Editing a nanobody against ribosomal protein mL53

The target was large ribosomal subunit protein mL53 from Saccharomycetales: MITKYFAKVSVSFNPLVAAAKPARVFLSNIPPKSRNASIALTQKILAPSSTEPSVISVTFKDGNVISLDPTQNSTVEVAEAFDRYSRVLKLKDDISEE

The starting nanobody, numbered sequentially along its chain: EVQLVESGGGTVQPGGSLRLSCEVSGTISSNDLYGWDRQAPGKQRELVATIISRNIMAYADSVKGRFAISRDKDKNTVYLEMNNLKPEDTAVYYCDVVQLGSDGYRDRRSWGQGTQVTVSS

Modelled complex:
Amino acid sequence: MITKYFAKVSVSFNPLVAAAKPARVFLSNIPPKSRNASIALTQKILAPSSTEPSVISVTFKDGNVISLDPTQNSTVEVAEAFDRYSRVLKLKDDISEE
Amino acid sequence: EVQLVESGGGTVQPGGSLRLSCEVSGTISSNDLYGWDRQAPGKQRELVATIISRNIMAYADSVKGRFAISRDKDKNTVYLEMNNLKPEDTAVYYCDVVQLGSDGYRDRRSWGQGTQVTVSS
């Protein structure tokens, strides 16, 4: 998983349910050296009674935000979604350098 | 090669709505990422909306909740629904595609000619 272009990561989820696996795997793929250094990481634990949706939200270094529901996406789909946008930003960086 | 043709631009009053269309032709892959950029006079080109996958989109904070991107696979057309338009949304809007290669090899970005959107009283 490409984390080079992440500025902020916010994860809201219930870690005790099986559907939380994609969120747990996503968090494990964030390099320990980057946590609260180059990447501002925030976690919110949802109570079992919460009606609040599960969400992974990444603010990229260009300011654009991708949010997704980790209970509706596989572990691979979560990683691919953020990697696809990182590849867009890599191409934009290559073009914008004069 | 992929060709992109934008349409649906025009002049509207603040609070108005427009729907932009982008017809896509040429070599098309299910891995391609479609989106909309814009460039206002004297400003840098910025990403406005991108379809990452069928259920996941990226939006700039300035348009979140007002703009919606979608794709009609049967018509090979990408749409941008723009609501509650503001004068700061005035720009040339470009449909773009990022063609993703295997493992990041030969990723390419293409865009169309642009369509003008003007929000003024």

Every structure and outcome here was predicted by computer, and none came from an assay.

The first step was I52D/G104P. The binder's I52, in CDR2, lay against the target's I66, A81, R84 and Y85 and made a backbone hydrogen bond to R84, while G104, in CDR3, grazed R87. Predicted binding was reduced, and the starting design remained the baseline. No reliable pose emerged. Placing a charge on a largely nonpolar patch may have been costly, though the edits were not separated.

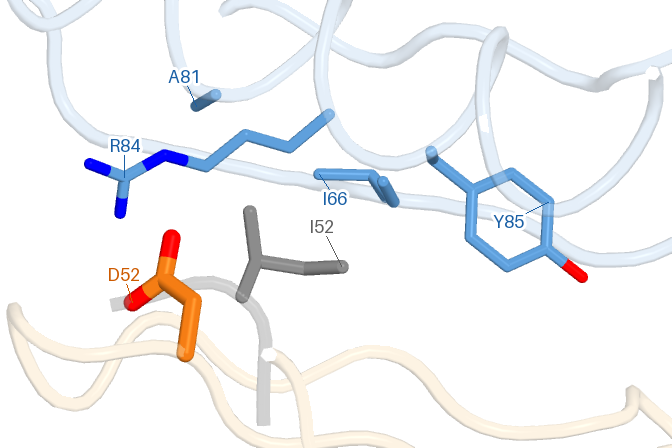
I52D overlaid on the earlier pose near I66, A81, R84 and Y85, with the old side chain gray, the new one orange and target residues blue. The close-ups each come from a single predicted structure, whose polar contacts are dashed; a bond that most other predictions lack is treated as absent in the text.

Next came S53V/A58P/L100M/G104A. In CDR2, S53 had no steady contact and A58 rested on the target's I66 and Y85; in CDR3, L100 lay along R84 and R87, and G104 brushed R87. Computed binding went down sharply, leaving no trustworthy pose. Proline may have distorted the backbone beside the binder's Y59, which hydrogen bonded to the main chain of the target's V65.

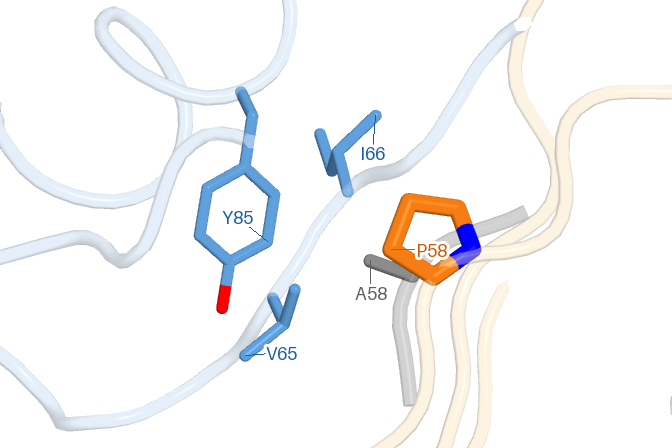
A58P overlaid on the earlier pose, beside target V65, I66 and Y85.

Step three was L33F/G101M. The binder's L33, in CDR1, leaned on the target's R84, and G101, in CDR3, made a backbone hydrogen bond to R87. By the model, this variant was much less likely to bind, and it found no clear placement. Both edits added bulk against the target's helix, so crowding was a plausible cause.

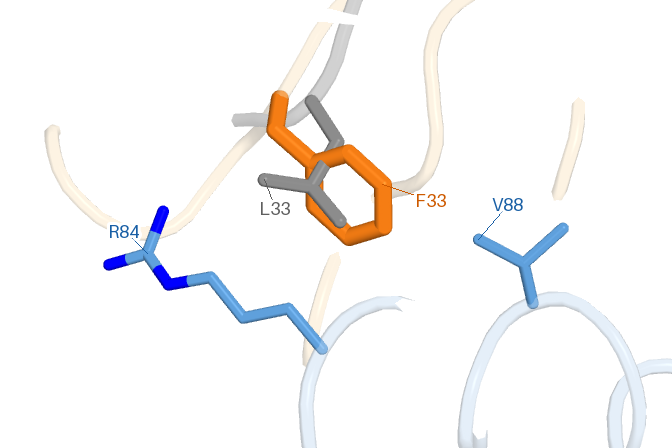
L33F beside target R84 and V88.

Step four combined I52L/V98G/L100A/D107N. I52 held its nonpolar patch, and in CDR3, V98 covered the target's V88 and L91, L100 lay on R84 and R87, and D107 formed a salt bridge with R87 while touching L91. Predicted binding was greatly reduced, with no dependable pose. Shortening two nonpolar side chains and removing a charge probably stripped away much of CDR3's grip.

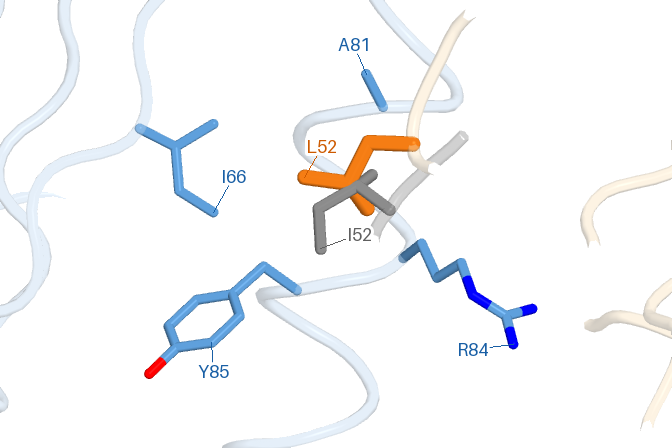
I52L among target I66, A81, R84 and Y85.

Step five was I52D alone, replacing the isoleucine that sat on the target's I66, A81, R84 and Y85. Computed binding fell steeply, and the model could not settle on a pose. In this setting, aspartate apparently could not make up for the lost nonpolar packing.

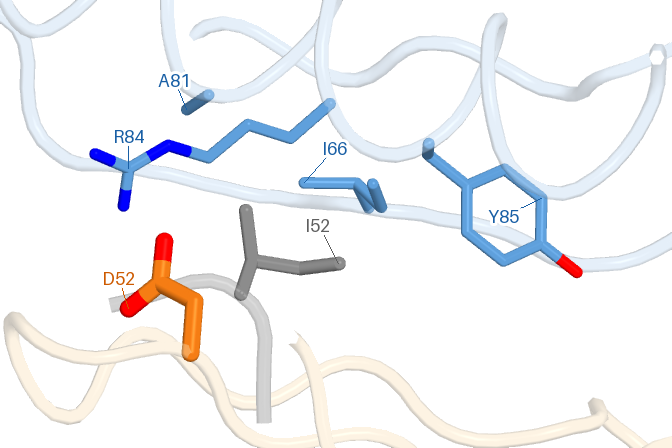
I52D overlaid on the earlier pose, with target I66, A81, R84 and Y85.

Step six was A58G/G104P, changing the CDR2 alanine on the target's I66 and Y85 and the CDR3 glycine near R87. Predicted binding was improved, and this became the baseline. G58 only skimmed N64, V65 and I66, and P104 still grazed R87, but their surroundings shifted. The binder's Y59 gained a backbone hydrogen bond to N64, framework L47 moved from Y85 onto N64, and T50 settled on Y85, while I52 stopped packing on R84 and V98 left L91. Losing a methyl group may have let CDR2 sit closer to the target's strand, or proline may have steadied CDR3.

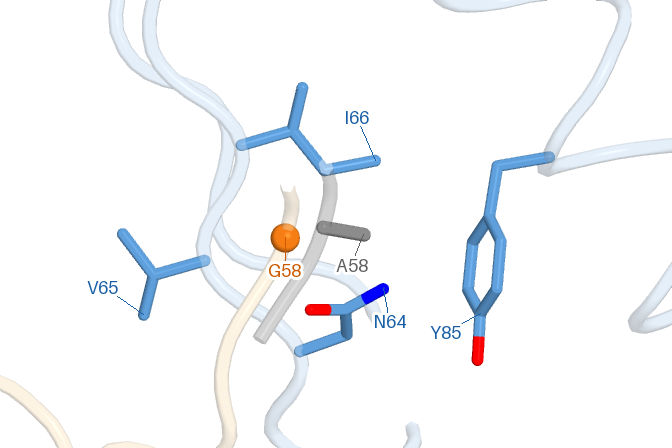
A58G beside target N64, V65, I66 and Y85.

Then came D32G/L100N/P104A/R109Y. D32, in CDR1, barely reached the target's R84; in CDR3, L100 lay on R84 and R87, P104 brushed R87, and R109 sat near the like charge of K92. The model judged binding far less likely and offered no firm pose. A polar residue at 100 may have given up useful packing, although any of the edits could have contributed.

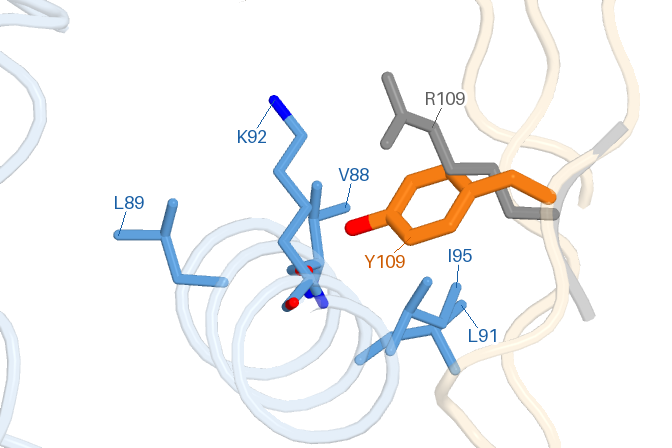
R109Y overlaid on the earlier pose, near target V88, L91, K92 and I95.

Step eight was I52D, now on the design carrying G58 and P104. Here I52 touched the target's I66, A81 and Y85 and kept its backbone hydrogen bond to R84. Computed binding went up, giving a new baseline. D52 formed a salt bridge with R84. The binder's R54 reached E77, L33 met V88, and T50 traded its packing on Y85 for a hydrogen bond to N64, while N31 lost its hydrogen bonds to R84. The same edit had been harmful in the starting design, and in step one with P104 present, which suggests that G58 allowed a seating in which the aspartate could pair with the arginine.

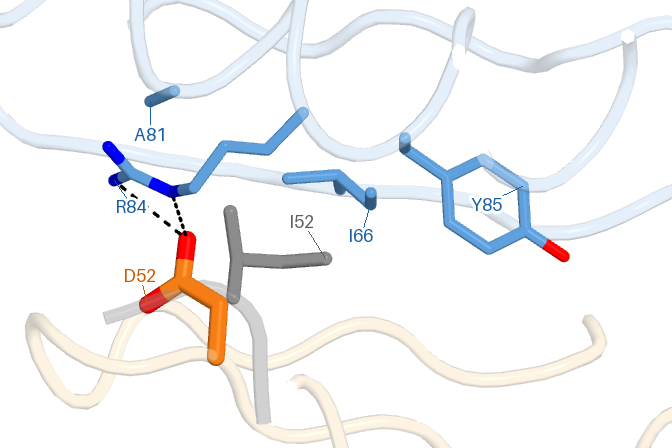
I52D among target I66, A81, R84 and Y85.

Step nine was S53D/R54K/V98K/D107R. In CDR2, S53 grazed the target's R84 and R54 made a salt bridge with E77; in CDR3, V98 covered V88 and L91 and D107 paired with R87. Predicted binding was heavily reduced. D53 stayed marginal, K54 had no steady partner, K98 kept only V88, and R107 merely skimmed L91 and I95. The binder's L100 and G101 also let go of R87. Losing both salt bridges and adding positive charge near the target's arginines probably explained much of this.

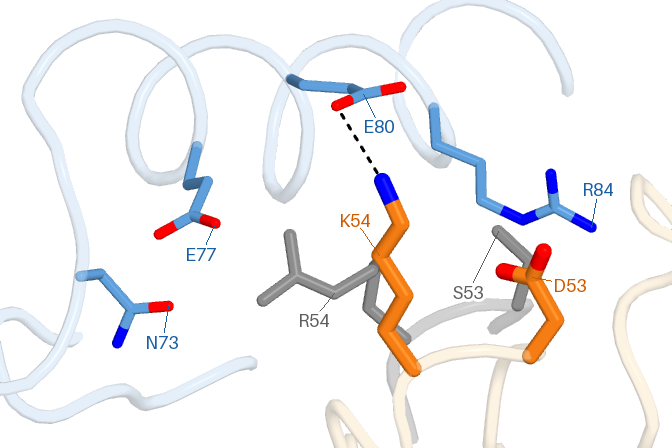
R54K and S53D near target N73, E77, E80 and R84.

Step ten was R109N, at the CDR3 arginine that pressed against the target's positively charged K92. Predicted binding was essentially unchanged, so the baseline stood. N109 barely met L91, and the binder's V98 lost its packing there. Any relief from repulsion may have been offset by lost contact.

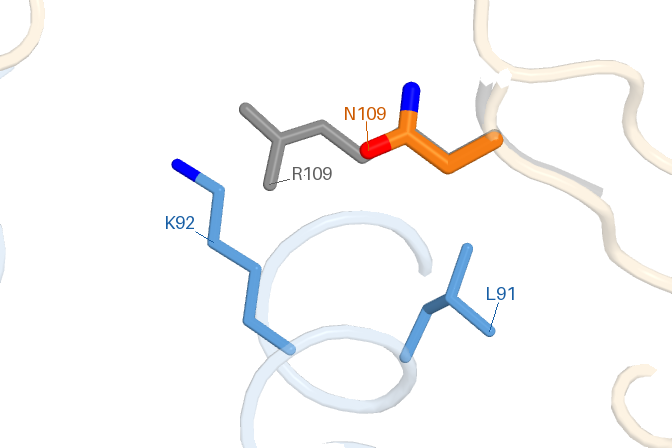
R109N near target L91 and K92.

Step eleven was L33Q/G58I/L100E/R109N. The binder's L33 lay on the target's R84 and V88, G58 skimmed N64 through I66, L100 covered R84 and R87, and R109 adjoined K92. Computed binding dropped a long way, with no credible pose. Since R109N had been neutral alone, suspicion fell on the two leucines turned polar and on the bulk added at 58.

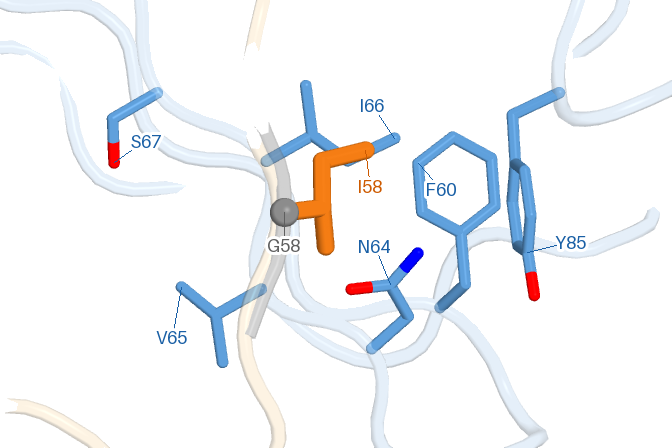
G58I overlaid on the earlier pose, near target N64, V65, I66 and Y85.

Next was D52N/G101Q, altering the binder's salt bridge to the target's R84 and the glycine whose backbone bonded to R87. This variant was much less likely to bind, by the model, which could not place it reliably. Asparagine resembles aspartate but lacks its charge, and glutamine may have crowded position 101; either could have been responsible.

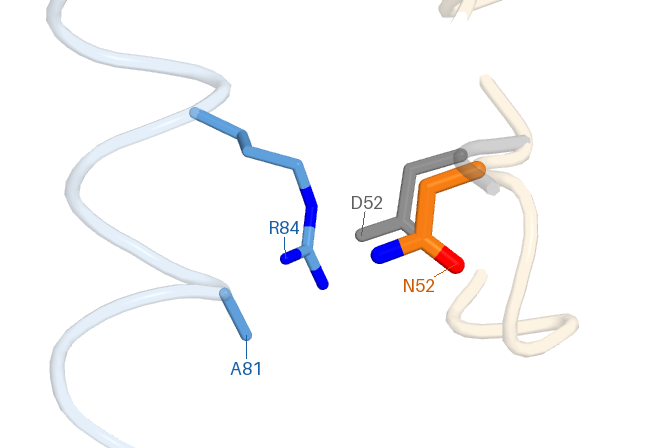
D52N overlaid on the earlier pose, beside target A81 and R84.

Step thirteen was L33F/G58L/Y59R/V98Y. The binder's L33 touched the target's R84 and V88, G58 lay beside the strand, Y59 made backbone hydrogen bonds with N64 and V65, and V98 covered V88 and L91. Predicted binding was again greatly reduced, and no clear pose formed. Larger side chains at 33, 58 and 98 probably overfilled a close fit.

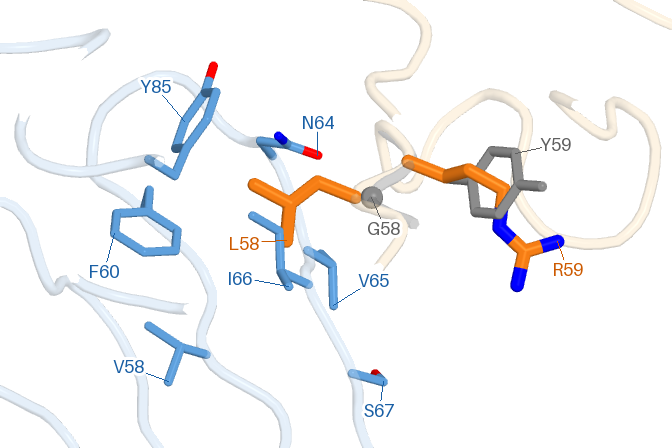
G58L and Y59R overlaid on the earlier pose, along target N64, V65, I66 and S67.

Step fourteen was G101A/S102D, both in CDR3, where G101 bonded through its backbone to the target's R87 and S102 had no steady contact. Computed binding stayed about level, and the baseline was kept. A101 preserved the hydrogen bond and D102 found no partner, so there was evidently room for a methyl group but little to gain.

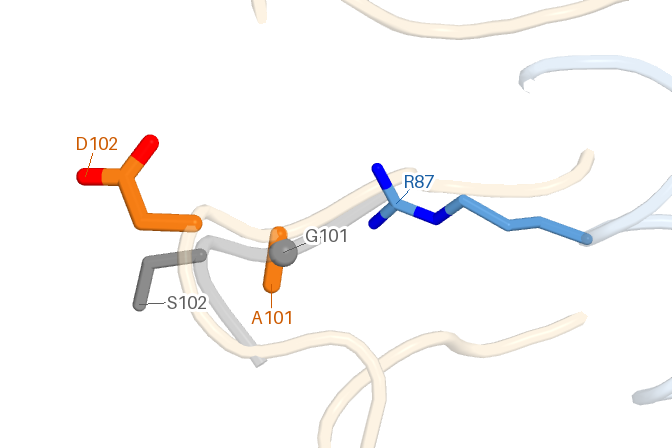
G101A and S102D near target R87.

Then came Y34F/D52I/R54P/L100M. Y34, in CDR1, had no steady contact; the binder's D52 and R54 paired with the target's R84 and E77, and L100 lay on R84 and R87. Computed binding went down. F34 remained out of contact and M100 kept the leucine's packing. I52 returned to I66 and A81, P54 touched nothing steadily, and T50 swapped its hydrogen bond to N64 for packing on Y85. The loss of both CDR2 salt bridges was the likeliest cause.

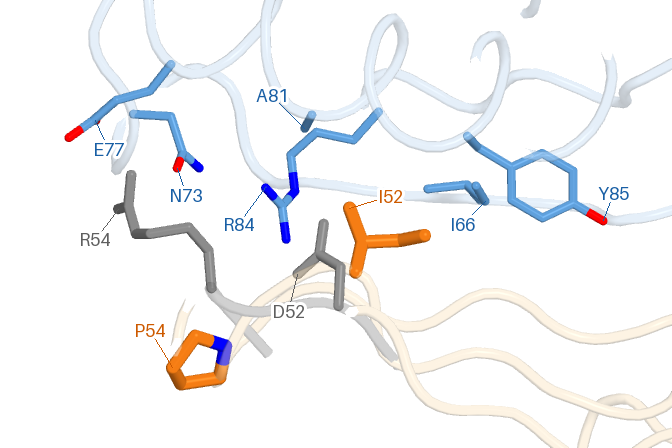
D52I and R54P near target I66, E77, A81 and R84.

Step sixteen was M57R/G101A/S102D/R109I. M57, in CDR2, skimmed the target's V65, I66 and S67; the binder's G101 bonded to R87, S102 was free, and R109 pressed against K92. The model found this design more likely to bind, and it became the baseline. I109 packed on L91, which V98 left, and R54 came near the like charge of R84. Contacts at 57, 101 and 102 were unchanged. Because G101A/S102D and R109N had each been neutral, the gain plausibly came from nonpolar packing at 109 rather than charge removal alone, though M57R could not be ruled out.

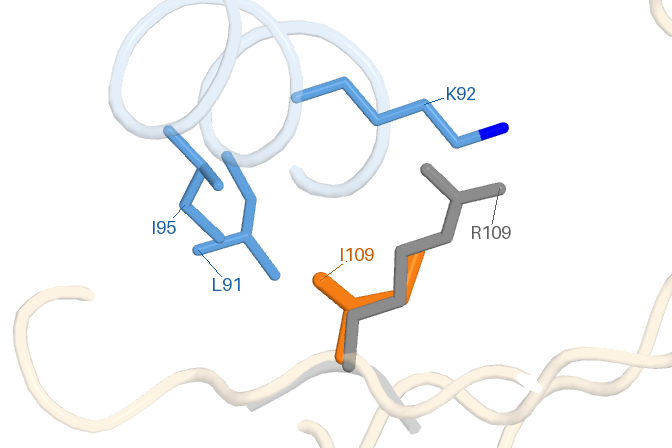
R109I beside target L91, K92 and I95.

Step seventeen was L100Q alone, at the binder leucine lying across the target's R84 and R87. Predicted binding was sharply reduced, and no convincing pose remained. Arginine has a nonpolar stem beneath its charged tip, and leucine probably covered those stems in a way that polar glutamine could not.

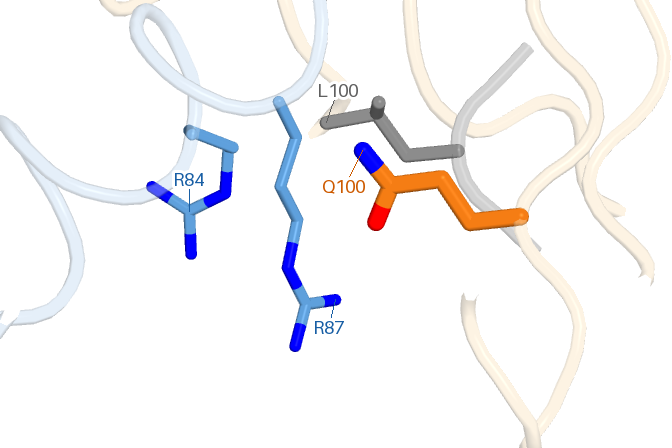
L100Q beside target R84 and R87.

Step eighteen was L33I/D52L/V98L/R108E. The binder's L33 and V98 both touched the target's V88, D52 paired with R84, and R108, in CDR3, grazed L91. Computed binding went down markedly. I33 added contact with R84, L98 reached L91, L52 lay on I66, A81 and Y85, and E108 remained marginal. However, the salt bridge at 52 was gone, and R54 lost its hydrogen bond to N73 and its packing on E77. Extra nonpolar contact apparently did not replace that polar network.

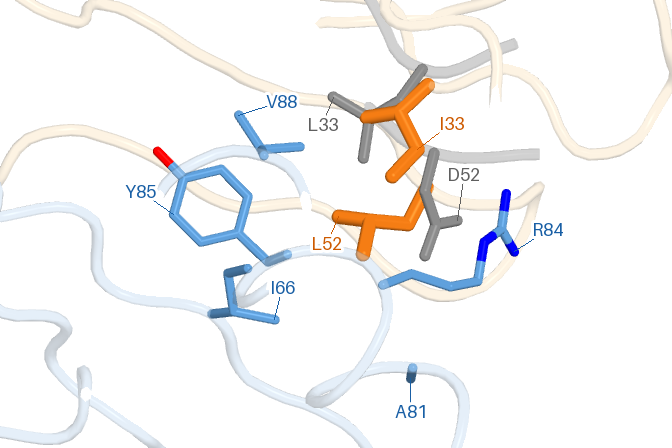
D52L and L33I near target I66, A81, R84, Y85 and V88.

The best design was therefore the one from step sixteen, carrying I52D/M57R/A58G/G101A/S102D/G104P/R109I. It had a confidently modelled interface and was predicted to be far more likely to bind than the start.

Its sequence was: EVQLVESGGGTVQPGGSLRLSCEVSGTISSNDLYGWDRQAPGKQRELVATIDSRNIRGYADSVKGRFAISRDKDKNTVYLEMNNLKPEDTAVYYCDVVQLADDPYRDRISWGQGTQVTVSS

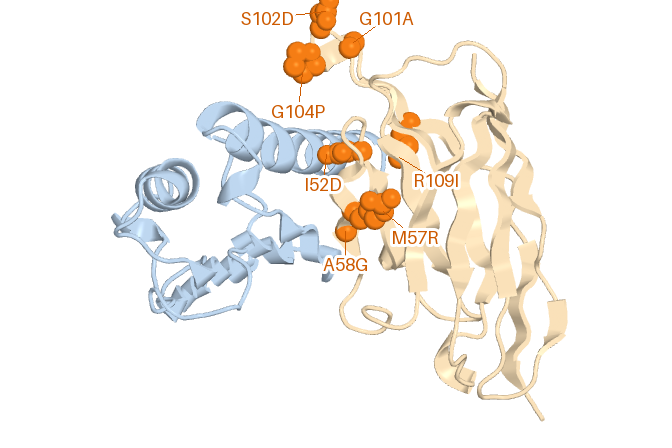
The final complex, with the target pale blue, the binder pale orange and side chains differing from the start as orange spheres.

For this target, the predictions favored a binder that met the helix's charges with opposite ones: D52 for R84, D107 for R87 and R54 for E77. They favored glycine at 58, next to Y59's backbone bonds with the target's N64 and V65, and aspartate at 52 helped only in designs with that glycine. They also favored moderately sized nonpolar side chains, with L100 across the arginine stems, L33 and V98 on V88, and probably I109 on L91, while glycine or alanine served at 101. The clearest thing to avoid was a polar residue at 100. Bulk at 33, 58, 98 or 101 and loss of the salt bridges also accompanied reduced predicted binding, though only in steps that combined several edits.